What makes a nanobody fit this target: a worked series of substitutions

Target, DUF4258 domain-containing protein from Parvibaculum sp.: MMGKPLLFTRHARTVMEERSIPEEWVTMTTARPDHLEHDPAQKGAFRAFLRIPAFGNRVLRVVYYEELDTCRVITVFFDRGARRKGLAT
Starting design, a nanobody numbered sequentially from its first residue: QVQLQESGGGLVQPGGSLRLSCAASGSTISLYNMGWYRQPPGKQREWVATITLTGSTVYADSVKGRFAISRDNAKNTVYLQMNDLKPEDTAVYYCNAWRPSSLSWGQGTQVTVSS

Structure prediction before any mutation:
């Protein structure tokens, strides 16, 4: 859900560094997603999607667990399928 | 490591304005995303606004257009300007400071909007 502070797993931080994904894009994706859904593969997790104009309008997917006071980000990546389906328009 | 203290709460009539302050110590807020949250009587704490370390802002729908979050890194302080206040805005308001590895909350300041 929107607005909760983000904590990052070591995996998420590693992926963000390797893929040059700024923390700000992740923050905006979880705060004001273009599309939000439950993750079908991970019980209790969510997928948030946001189009990133600064990066060719690619769609960023953020996968996270919602906790009481925070959201724990598990992974992030650019989702070509979500872009093709127009989920973040 | 960062310690936060809110101030500026009080009693105000509907339609009025208040400015909340969140003073930080122990570290510089330039390293943190900052947020405002509120806990209405008998309800769970809810998000109000966020200002990122680069200055981007985002608001909950219920306050958009009425509230403005800002930061002054030189004074190590974050503000919440609240305009056109409504009884529904009555709550204890909290600020926080967060980054990937840490989260700190303030103590809260009471805002009461009542005739």
């Amino acid at each position: 859900m929107m607005g909760k502070p983000l904590l990052f797993t070591r995996h998420a931080r590693t992926v963000m560094e390797e893929r040059s994904i700024p923390e700000e894009w992740v923050t905006m994706t979880t705060a004001r997603p273009d599309h939000l859904e439950h993750d079908p593969a991970q019980k209790g997790a969510f997928r948030a999607f946001l189009r990133i104009p600064a990066f060719g309008n690619r769609v960023l997917r953020v996968v996270y667990y919602e906790e009481l006071d925070t959201c724990r980000v598990i992974t992030v990546f650019f989702d070509r399928g979500a872009r093709r389906k127009g989920l973040a328009t | 490591q960062v310690q936060l203290q809110e101030s500026g709460g009080g009693l105000v009539q509907p339609g009025g304005s208040l400015r909340l302050s969140c003073a930080a110590s122990g570290s510089t807020i330039s390293l943190y995303n900052m947020g405002w949250y509120r806990q209405p009587p008998g309800k769970q704490r809810e998000w109000v606004a966020t200002i990122t370390l680069t200055g981007s802002t985002v608001y909950a729908d219920s306050v958009k257009g009425r509230f403005a979050i800002s930061r002054d890194n030189a004074k190590n302080t974050v503000y919440l300007q609240m305009n056109d206040l409504k009884p529904e805005d009555t709550a204890v308001y909290y600020c926080n400071a967060w980054r990937p590895s840490s989260l700190s909350w303030g103590q809260g300041t009471q805002v009461t909007v009542s005739s």

Structures and outcomes alike are computed, not measured: each effect comes from comparing how a structure prediction model rates the interface before and after a change.

Could Asn96→Pro/Ser102→Gly, both in the binder's CDR3 loop, weaken the interaction with the target?
Prediction: Yes, it likely weakens it, so the starting design stays the best design so far. Asn96 only grazes the target's Pro5, and Ser102 only grazes its Leu7. The variant has no reliable modelled pose, so its new contacts are unknown. Proline stiffens a chain and glycine loosens it, so a disturbed loop may be the cause. The pair cannot be separated.

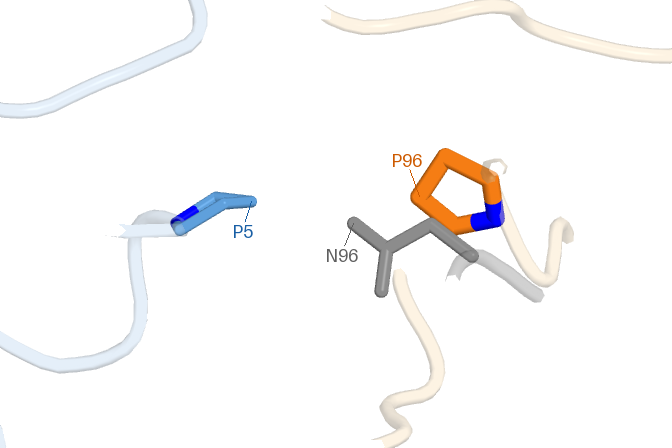
Asn96→Pro laid onto the earlier design's pose, with the old side chain in gray, the new one in orange and the target's Pro5 in blue. In every panel, a dashed line is a polar contact in that particular model; a bond that most other predictions lack is treated as absent in the text.

Is Thr52→Gly, in the binder's CDR2 loop, harmful or helpful?
Prediction: Harmful, apparently, and Thr52 stays. In the best design so far, Thr52 hydrogen-bonds to the target's Glu24 and packs against it. Glycine has no side chain to do either job, which probably explains the expected loss, though the model settles on no dependable pose for the variant.

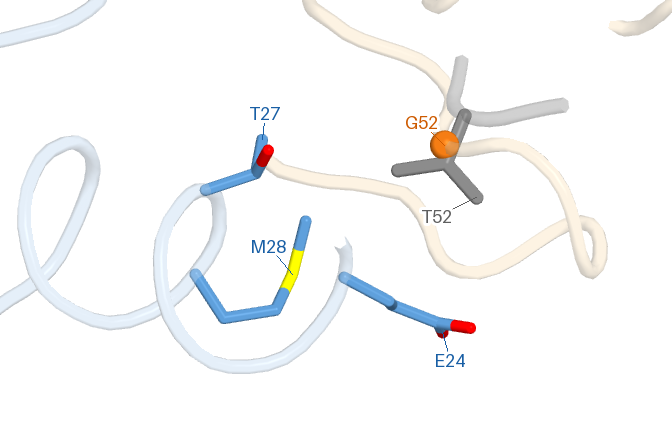
Thr52→Gly, shown with the target's Glu24, Thr27 and Met28.

Should I prioritize Asn33→Arg/Pro100→Arg, in CDR1 and CDR3, when choosing which binders to make?
Prediction: No, deprioritize it; binding falls, and neither substitution is carried forward. Asn33 has no steady contact with the target. Pro100 shares a backbone-to-backbone hydrogen bond with the target's Phe8 and packs on Phe8 and Glu23. An arginine near Glu23 sounds attractive on charge alone, so the contacts don't explain the result; the bulk of the new side chain may matter more. The variant's pose is uncertain.

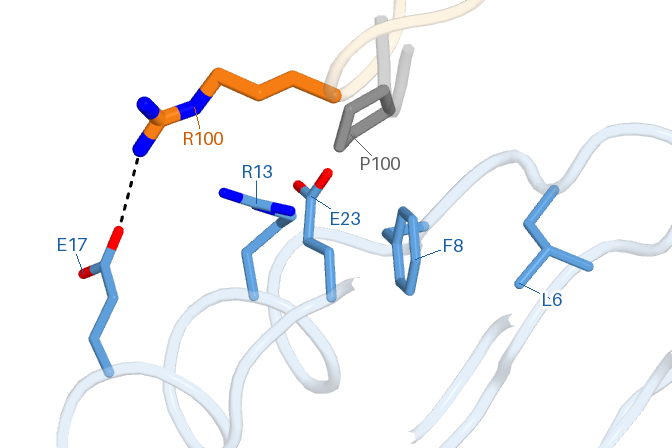
Pro100→Arg, shown with the target's Leu6, Phe8, Arg13, Glu17 and Glu23.

Tell me whether Trp98→Arg/Pro100→Phe, both in CDR3, affects how the binder binds the target.
Prediction: It seems to: binding weakens, and the best design so far is unchanged. Trp98 packs on the target's Pro5, Leu6 and Thr27, while Pro100 holds its place beside Phe8 and Glu23. Swapping a broad aromatic for a charged chain plausibly suits the greasy Pro5 and Leu6 poorly. Phenylalanine arrives in the same round, however, so the blame can't be divided, and no trustworthy pose shows where either lands.

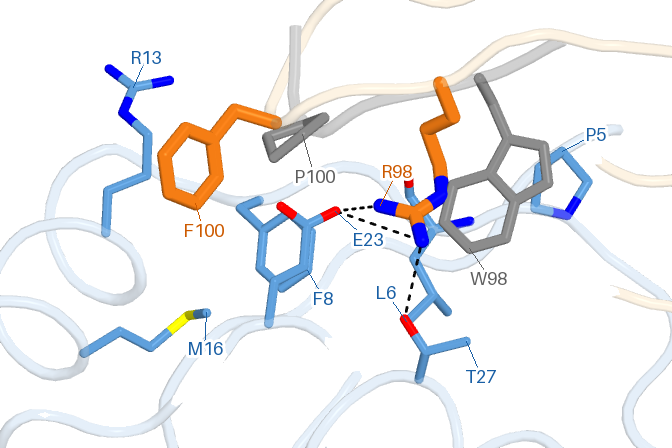
Trp98→Arg/Pro100→Phe, shown with the target's Pro5, Leu6, Phe8, Arg13, Met16, Glu23 and Thr27.

Could Thr50→Gly, in CDR2, weaken the interaction with the target?
Prediction: Yes, it likely weakens it, so Thr50 is kept. This is a curious one, because Thr50 makes only a light touch on the target's Gly3. That contact is too small to account for the result. Glycine's extra flexibility may unsettle the loop, but with the variant's pose unresolved this is only a guess.

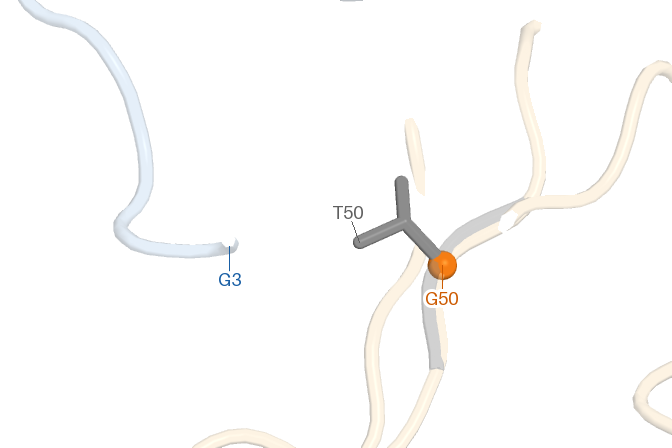
Thr50→Gly laid onto the earlier design's pose, shown with the target's Gly3.

Is Ser102→Trp, in CDR3, harmful or helpful?
Prediction: Harmful, apparently, and serine stays. Ser102 sits lightly against the target's Leu7. Tryptophan could in principle offer Leu7 more greasy surface, yet the expected result is a loss. Its much greater size may simply not fit here, though the model gives no firm pose to check this against.

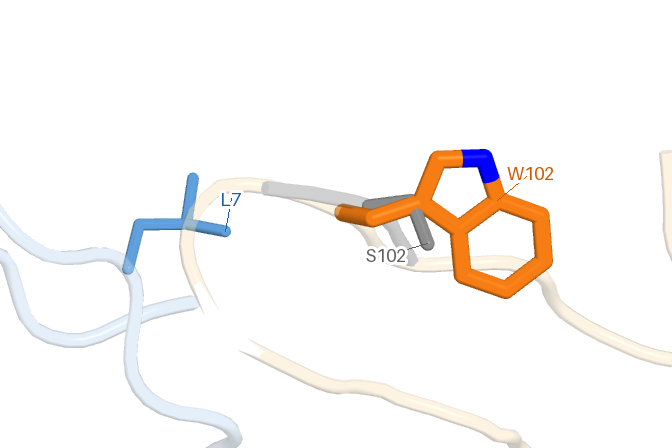
Ser102→Trp laid onto the earlier design's pose, shown with the target's Leu7.

Should I prioritize Thr50→His/Thr57→Val, both in CDR2, when choosing which binders to make?
Prediction: No, deprioritize it; binding falls, and both threonines remain. Thr50 brushes the target's Gly3, and Thr57 has no steady contact in this design. So little is at stake on paper that the contacts don't explain the drop. Histidine is bulkier than threonine and valine lacks its hydroxyl, but nothing here says which change matters, and the variant's pose is unclear.

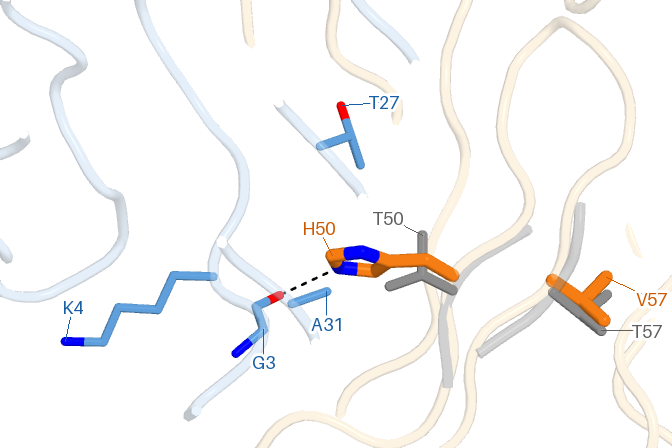
Thr50→His/Thr57→Val, shown with the target's Gly3, Lys4, Thr27 and Ala31.

Tell me whether Arg99→Pro/Pro100→Glu, neighbors in CDR3, affects how the binder binds the target.
Prediction: It seems to: binding weakens, and the best design so far stands. Arg99 lightly touches the target's Leu6 and Leu7, and Pro100 bonds and packs as before with Phe8 and Glu23. A glutamate placed near the target's Glu23 brings two negative charges together, a likely part of the problem. Arg99→Pro may contribute too, and the new pose is not dependable.

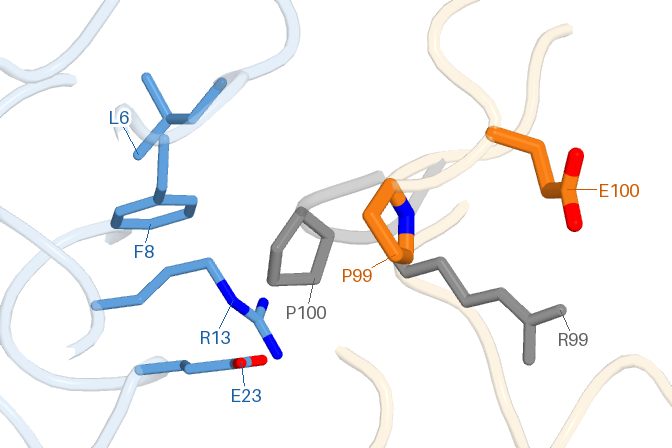
Arg99→Pro/Pro100→Glu laid onto the earlier design's pose, shown with the target's Leu6, Phe8, Arg13 and Glu23.

Could Trp98→Leu, in CDR3, weaken the interaction with the target?
Prediction: Yes, it likely weakens it, so Trp98 stays. Here the position is tested alone. Leucine is still greasy, but it is smaller and not aromatic, so it probably covers less of the target's Pro5, Leu6 and Thr27 than tryptophan does. The variant's own contacts can't be read with confidence.

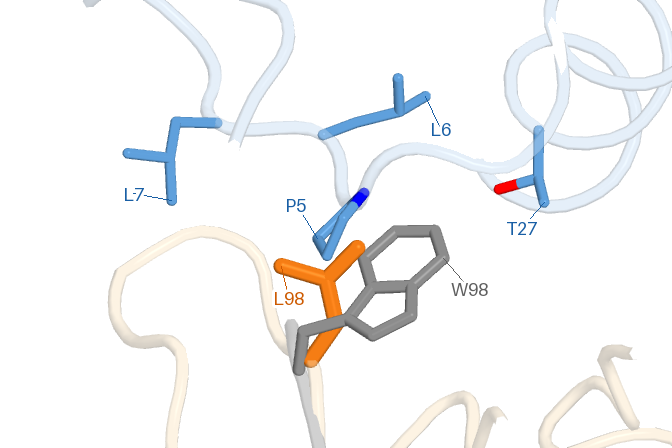
Trp98→Leu laid onto the earlier design's pose, shown with the target's Pro5, Leu6, Leu7 and Thr27.

Is Leu53→Arg/Pro100→Gly, in CDR2 and CDR3, harmful or helpful?
Prediction: Helpful, apparently, and both substitutions carry forward into a new best design so far. Leu53 had no steady contact; Arg53 now lightly touches the target's Glu24. Pro100 gives up its bond and packing with Phe8, while the backbone of Gly100 hydrogen-bonds to Glu23. The whole pose shifts: the binder's Tyr37 hydrogen-bonds to the backbone of Asp69 and packs on that residue, and Gln44 packs on Leu68. These gains may outweigh the loss at Phe8, but the two substitutions can't be credited separately.

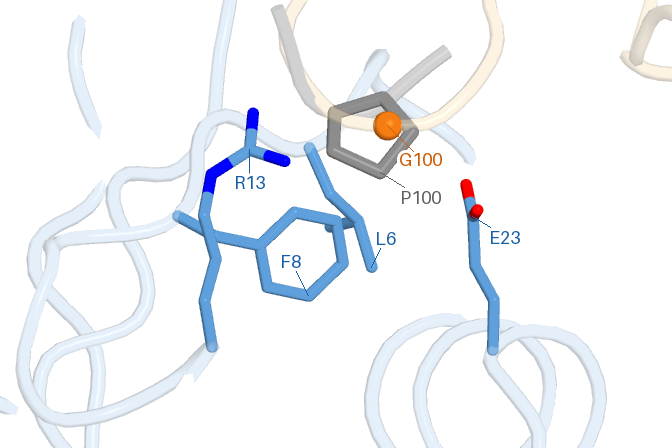
Pro100→Gly, shown with the target's Leu6, Phe8, Arg13 and Glu23.

Should I prioritize Arg53→Gly/Thr57→Leu, both in CDR2, when choosing which binders to make?
Prediction: No, deprioritize it; binding falls by a wide margin, and neither is kept. Arg53 loses its light touch on the target's Glu24. Thr57, whose backbone hydrogen-bonds to Arg32 in the best design so far, gives way to a leucine with no steady contact. The pose shifts again, and the contacts of Tyr37 with Asp69 and Gln44 with Leu68 vanish. Losing this much of the interface fits the large drop, whichever substitution sets it off.

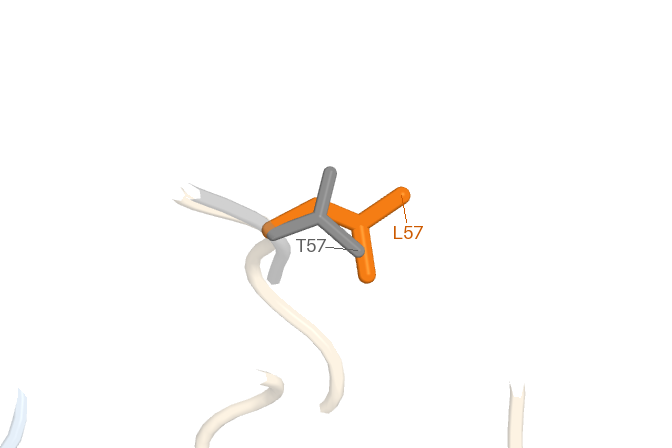
Thr57→Leu, with the old binder laid onto the new pose; no target residue is close enough to be drawn.

Tell me whether Trp98→Lys/Arg99→Ala, both in CDR3, affects how the binder binds the target.
Prediction: It seems to: binding weakens greatly, and both original residues stay. Trp98 still packs on the target's Pro5, Leu6 and Thr27, and Arg99 now grazes Glu23. Lysine is charged and lacks an aromatic ring, so it is probably a poor substitute against Pro5 and Leu6. Removing Arg99's charge near Glu23 may also cost something. No reliable pose is available to weigh the two.

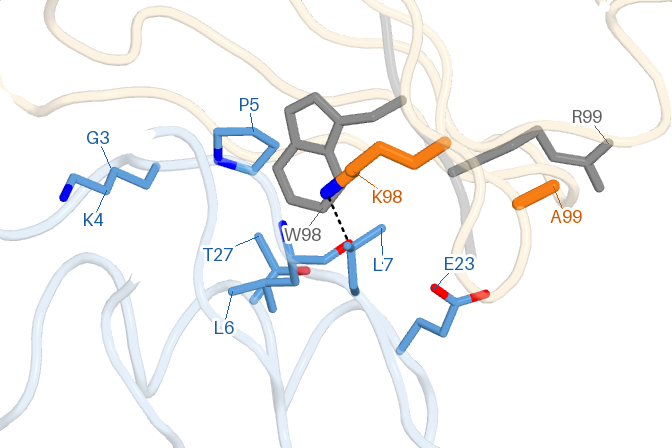
Trp98→Lys/Arg99→Ala, shown with the target's Gly3, Lys4, Pro5, Leu6, Leu7, Glu23 and Thr27.

Could Thr52→Ile, in CDR2, weaken the interaction with the target?
Prediction: Unlikely; it should strengthen it, and Ile52 joins the best design so far. The threonine's hydrogen bond to the target's Glu24 disappears, as does the one from neighboring Thr54. In exchange, Ile52 packs on Thr27, and Arg53 forms a salt bridge with Glu24. A larger greasy side chain seems to suit this spot, with the arginine next door taking over the charged partner.

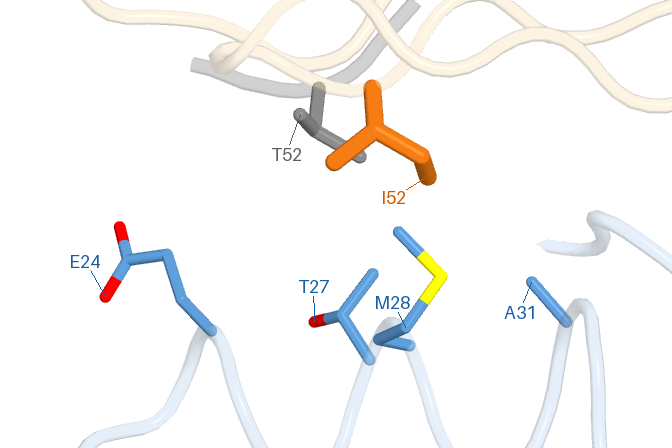
Thr52→Ile, shown with the target's Glu24, Thr27, Met28 and Ala31.

Is Arg53→Leu/Gly100→Pro, in CDR2 and CDR3, harmful or helpful?
Prediction: Harmful, apparently, and strongly so; Arg53 and Gly100 stay. This round restores the starting residues at both positions while keeping Ile52. Leucine cannot form the salt bridge that Arg53 makes with the target's Glu24, and proline replaces the glycine whose backbone hydrogen-bonds to Glu23. The lost charge pairing is a likely contributor, but the shares stay unknown and the variant's pose is unsure.

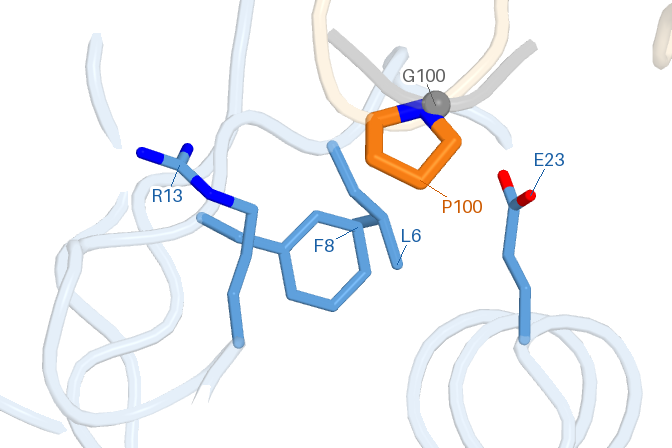
Gly100→Pro, shown with the target's Leu6, Phe8, Arg13 and Glu23.

Should I prioritize Leu103→Phe, near the end of CDR3, when choosing which binders to make?
Prediction: No, deprioritize it; binding falls by a wide margin, so Leu103 remains. Leucine packs on the target's Pro5, whereas the modelled phenylalanine keeps no steady contact at all. Both side chains are greasy, so character alone is not the issue; the larger aromatic ring probably doesn't fit where leucine does.

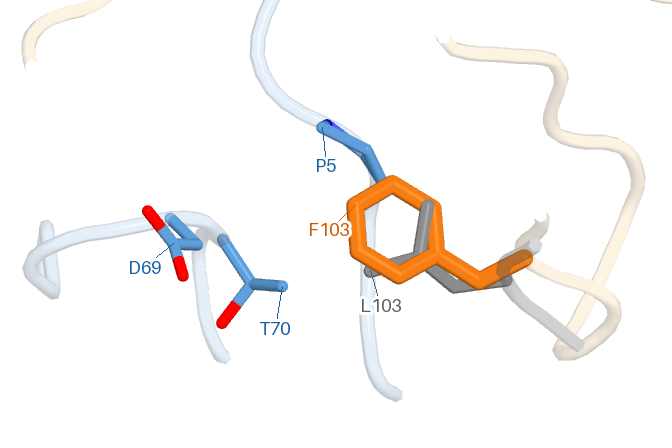
Leu103→Phe, shown with the target's Pro5, Asp69 and Thr70.

Tell me whether Ile52→Leu/Arg99→Ser, in CDR2 and CDR3, affects how the binder binds the target.
Prediction: It seems to: binding improves, and both substitutions enter the best design so far. Leu52 packs on the target's Glu24 as well as Thr27, and Ser99 lightly touches Arg13 and Glu23. The pose shifts once more. Tyr37 leaves Asp69 and hydrogen-bonds to the backbone of Gly3, Gln44 lets go of Leu68, Trp47 packs on Ala31, and Arg53 makes a salt bridge with Glu23. Swapping a positive Arg99 for a small neutral serine may ease matters near Arg13, but the gain belongs to the pair.

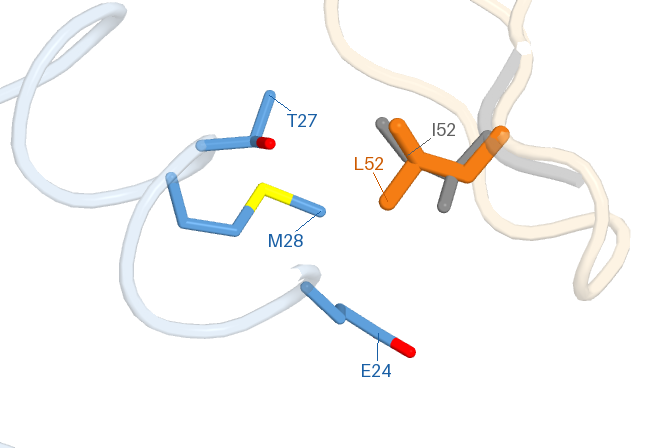
Ile52→Leu, with the old binder laid onto the new pose, shown with the target's Glu24, Thr27 and Met28.

Could Arg53→Lys/Val58→Thr, both in CDR2, weaken the interaction with the target?
Prediction: Yes, it likely weakens it, and by a lot, so neither is carried forward. Lysine keeps the positive charge, yet it only grazes the target's Glu23 where arginine forms a salt bridge. Val58 packs on Met28 and Arg32; the more polar threonine merely touches Arg32. Trp47 also loses Ala31. Trp105 gains packing on Asp69, which evidently doesn't compensate in the model.

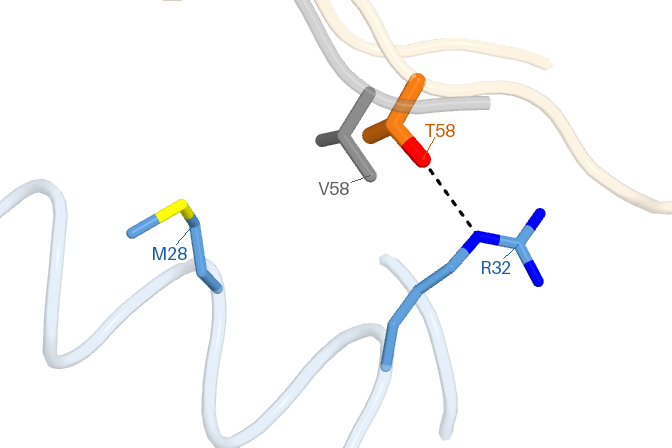
Val58→Thr, shown with the target's Met28 and Arg32.

Is Arg53→Gln/Thr54→Ser, both in CDR2, harmful or helpful?
Prediction: Harmful, apparently, by a wide margin; Arg53 and Thr54 stay. Glutamine is neutral, so it can't replace arginine's salt bridge with the target's Glu23, and it makes no steady contact. Serine keeps a hydroxyl like threonine's, but the hydrogen bond to Glu24 shrinks to a light touch. Both losses fit the result, and this round can't rank them.

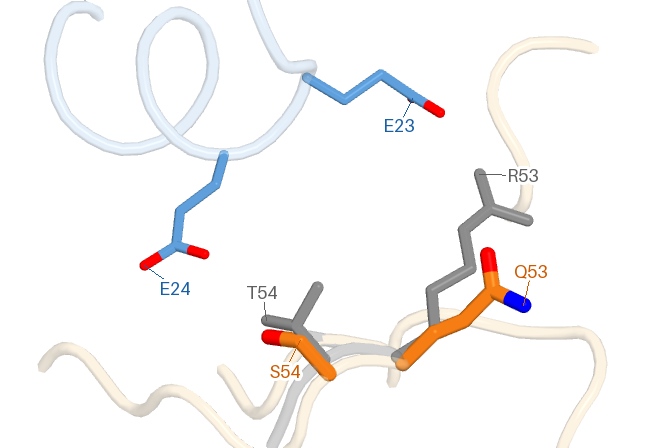
Arg53→Gln/Thr54→Ser, shown with the target's Glu23 and Glu24.

Should I prioritize Gly100→Val/Ser101→Ile, both in CDR3, when choosing which binders to make?
Prediction: No, deprioritize it; binding falls by a wide margin, and the best design so far is unchanged. Gly100 now shares a backbone-to-backbone hydrogen bond with the target's Phe8, and its backbone also bonds to Arg13. Ser101 lightly touches Leu7 and Arg13. Two bulkier side chains may crowd this close backbone contact, though the variant has no dependable pose to confirm it.

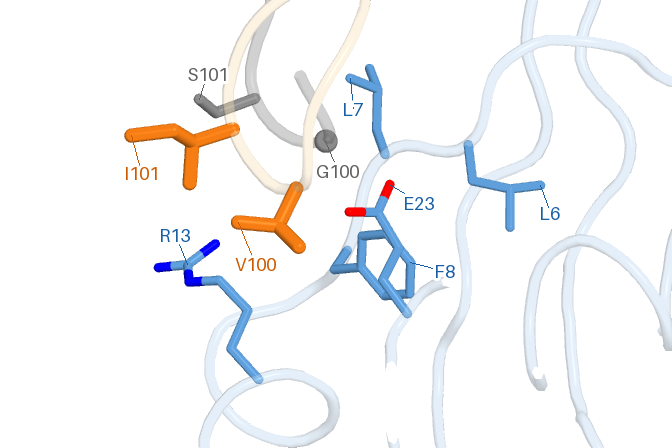
Gly100→Val/Ser101→Ile, shown with the target's Leu6, Leu7, Phe8, Arg13 and Glu23.

The overall best is the design from the Ile52→Leu/Arg99→Ser round. Relative to the start it carries Thr52→Leu, Leu53→Arg, Arg99→Ser and Pro100→Gly, and it is predicted to bind far better.

Final design: QVQLQESGGGLVQPGGSLRLSCAASGSTISLYNMGWYRQPPGKQREWVATILRTGSTVYADSVKGRFAISRDNAKNTVYLQMNDLKPEDTAVYYCNAWSGSSLSWGQGTQVTVSS

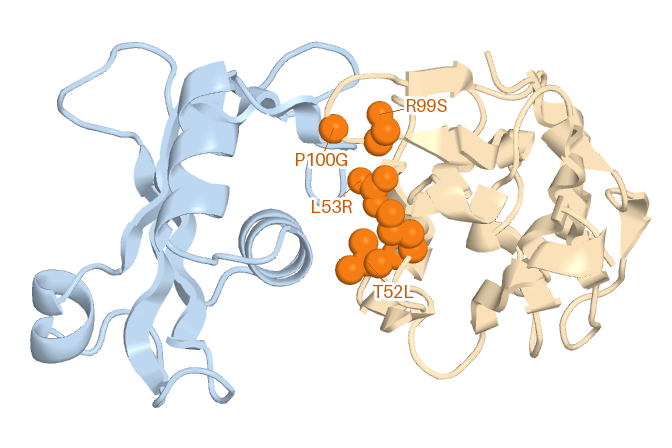
The whole final complex, with the target in pale blue, the binder in pale orange and the side chains that differ from the start as orange spheres.

What does this target want from a binder? The predictions favor a broad aromatic at position 98, against the target's Pro5, Leu6 and Thr27: leucine alone loses there, and arginine and lysine lose in company. They favor leucine at 103, on Pro5, over the larger phenylalanine. At 52 they favor a greasy side chain beside Thr27; isoleucine gains on its own and glycine loses, while leucine's further gain comes together with Ser99.

Position 53 calls for arginine, facing the acidic Glu23 and Glu24. Glycine, leucine, lysine and glutamine all do far worse there, though always alongside a second substitution. Position 100 seems to want glycine, whose backbone bonds to the target; every other residue tried there belongs to a losing round, again never alone. Thr54, which hydrogen-bonds to Glu24, and Val58, which packs on Met28 and Arg32, look worth keeping, with the same caution.

In the framework, Tyr37 and Trp47 cover the stretch around Gly3, while Arg45 and Asp61 form salt bridges with Asp69 and Arg32. None of these four is tested, so their value is inferred from contacts alone. Lys64 sits close to the target's Arg32, a pairing of like charges that may be worth revisiting.

Things to avoid, on these predictions, are a charged side chain in place of Trp98, bulk at 100 or 102, and casual changes at Thr50, which matters more than its faint contact suggests. Position 99 remains open: serine appears in a winning round, proline and alanine in losing ones, and none is tested by itself.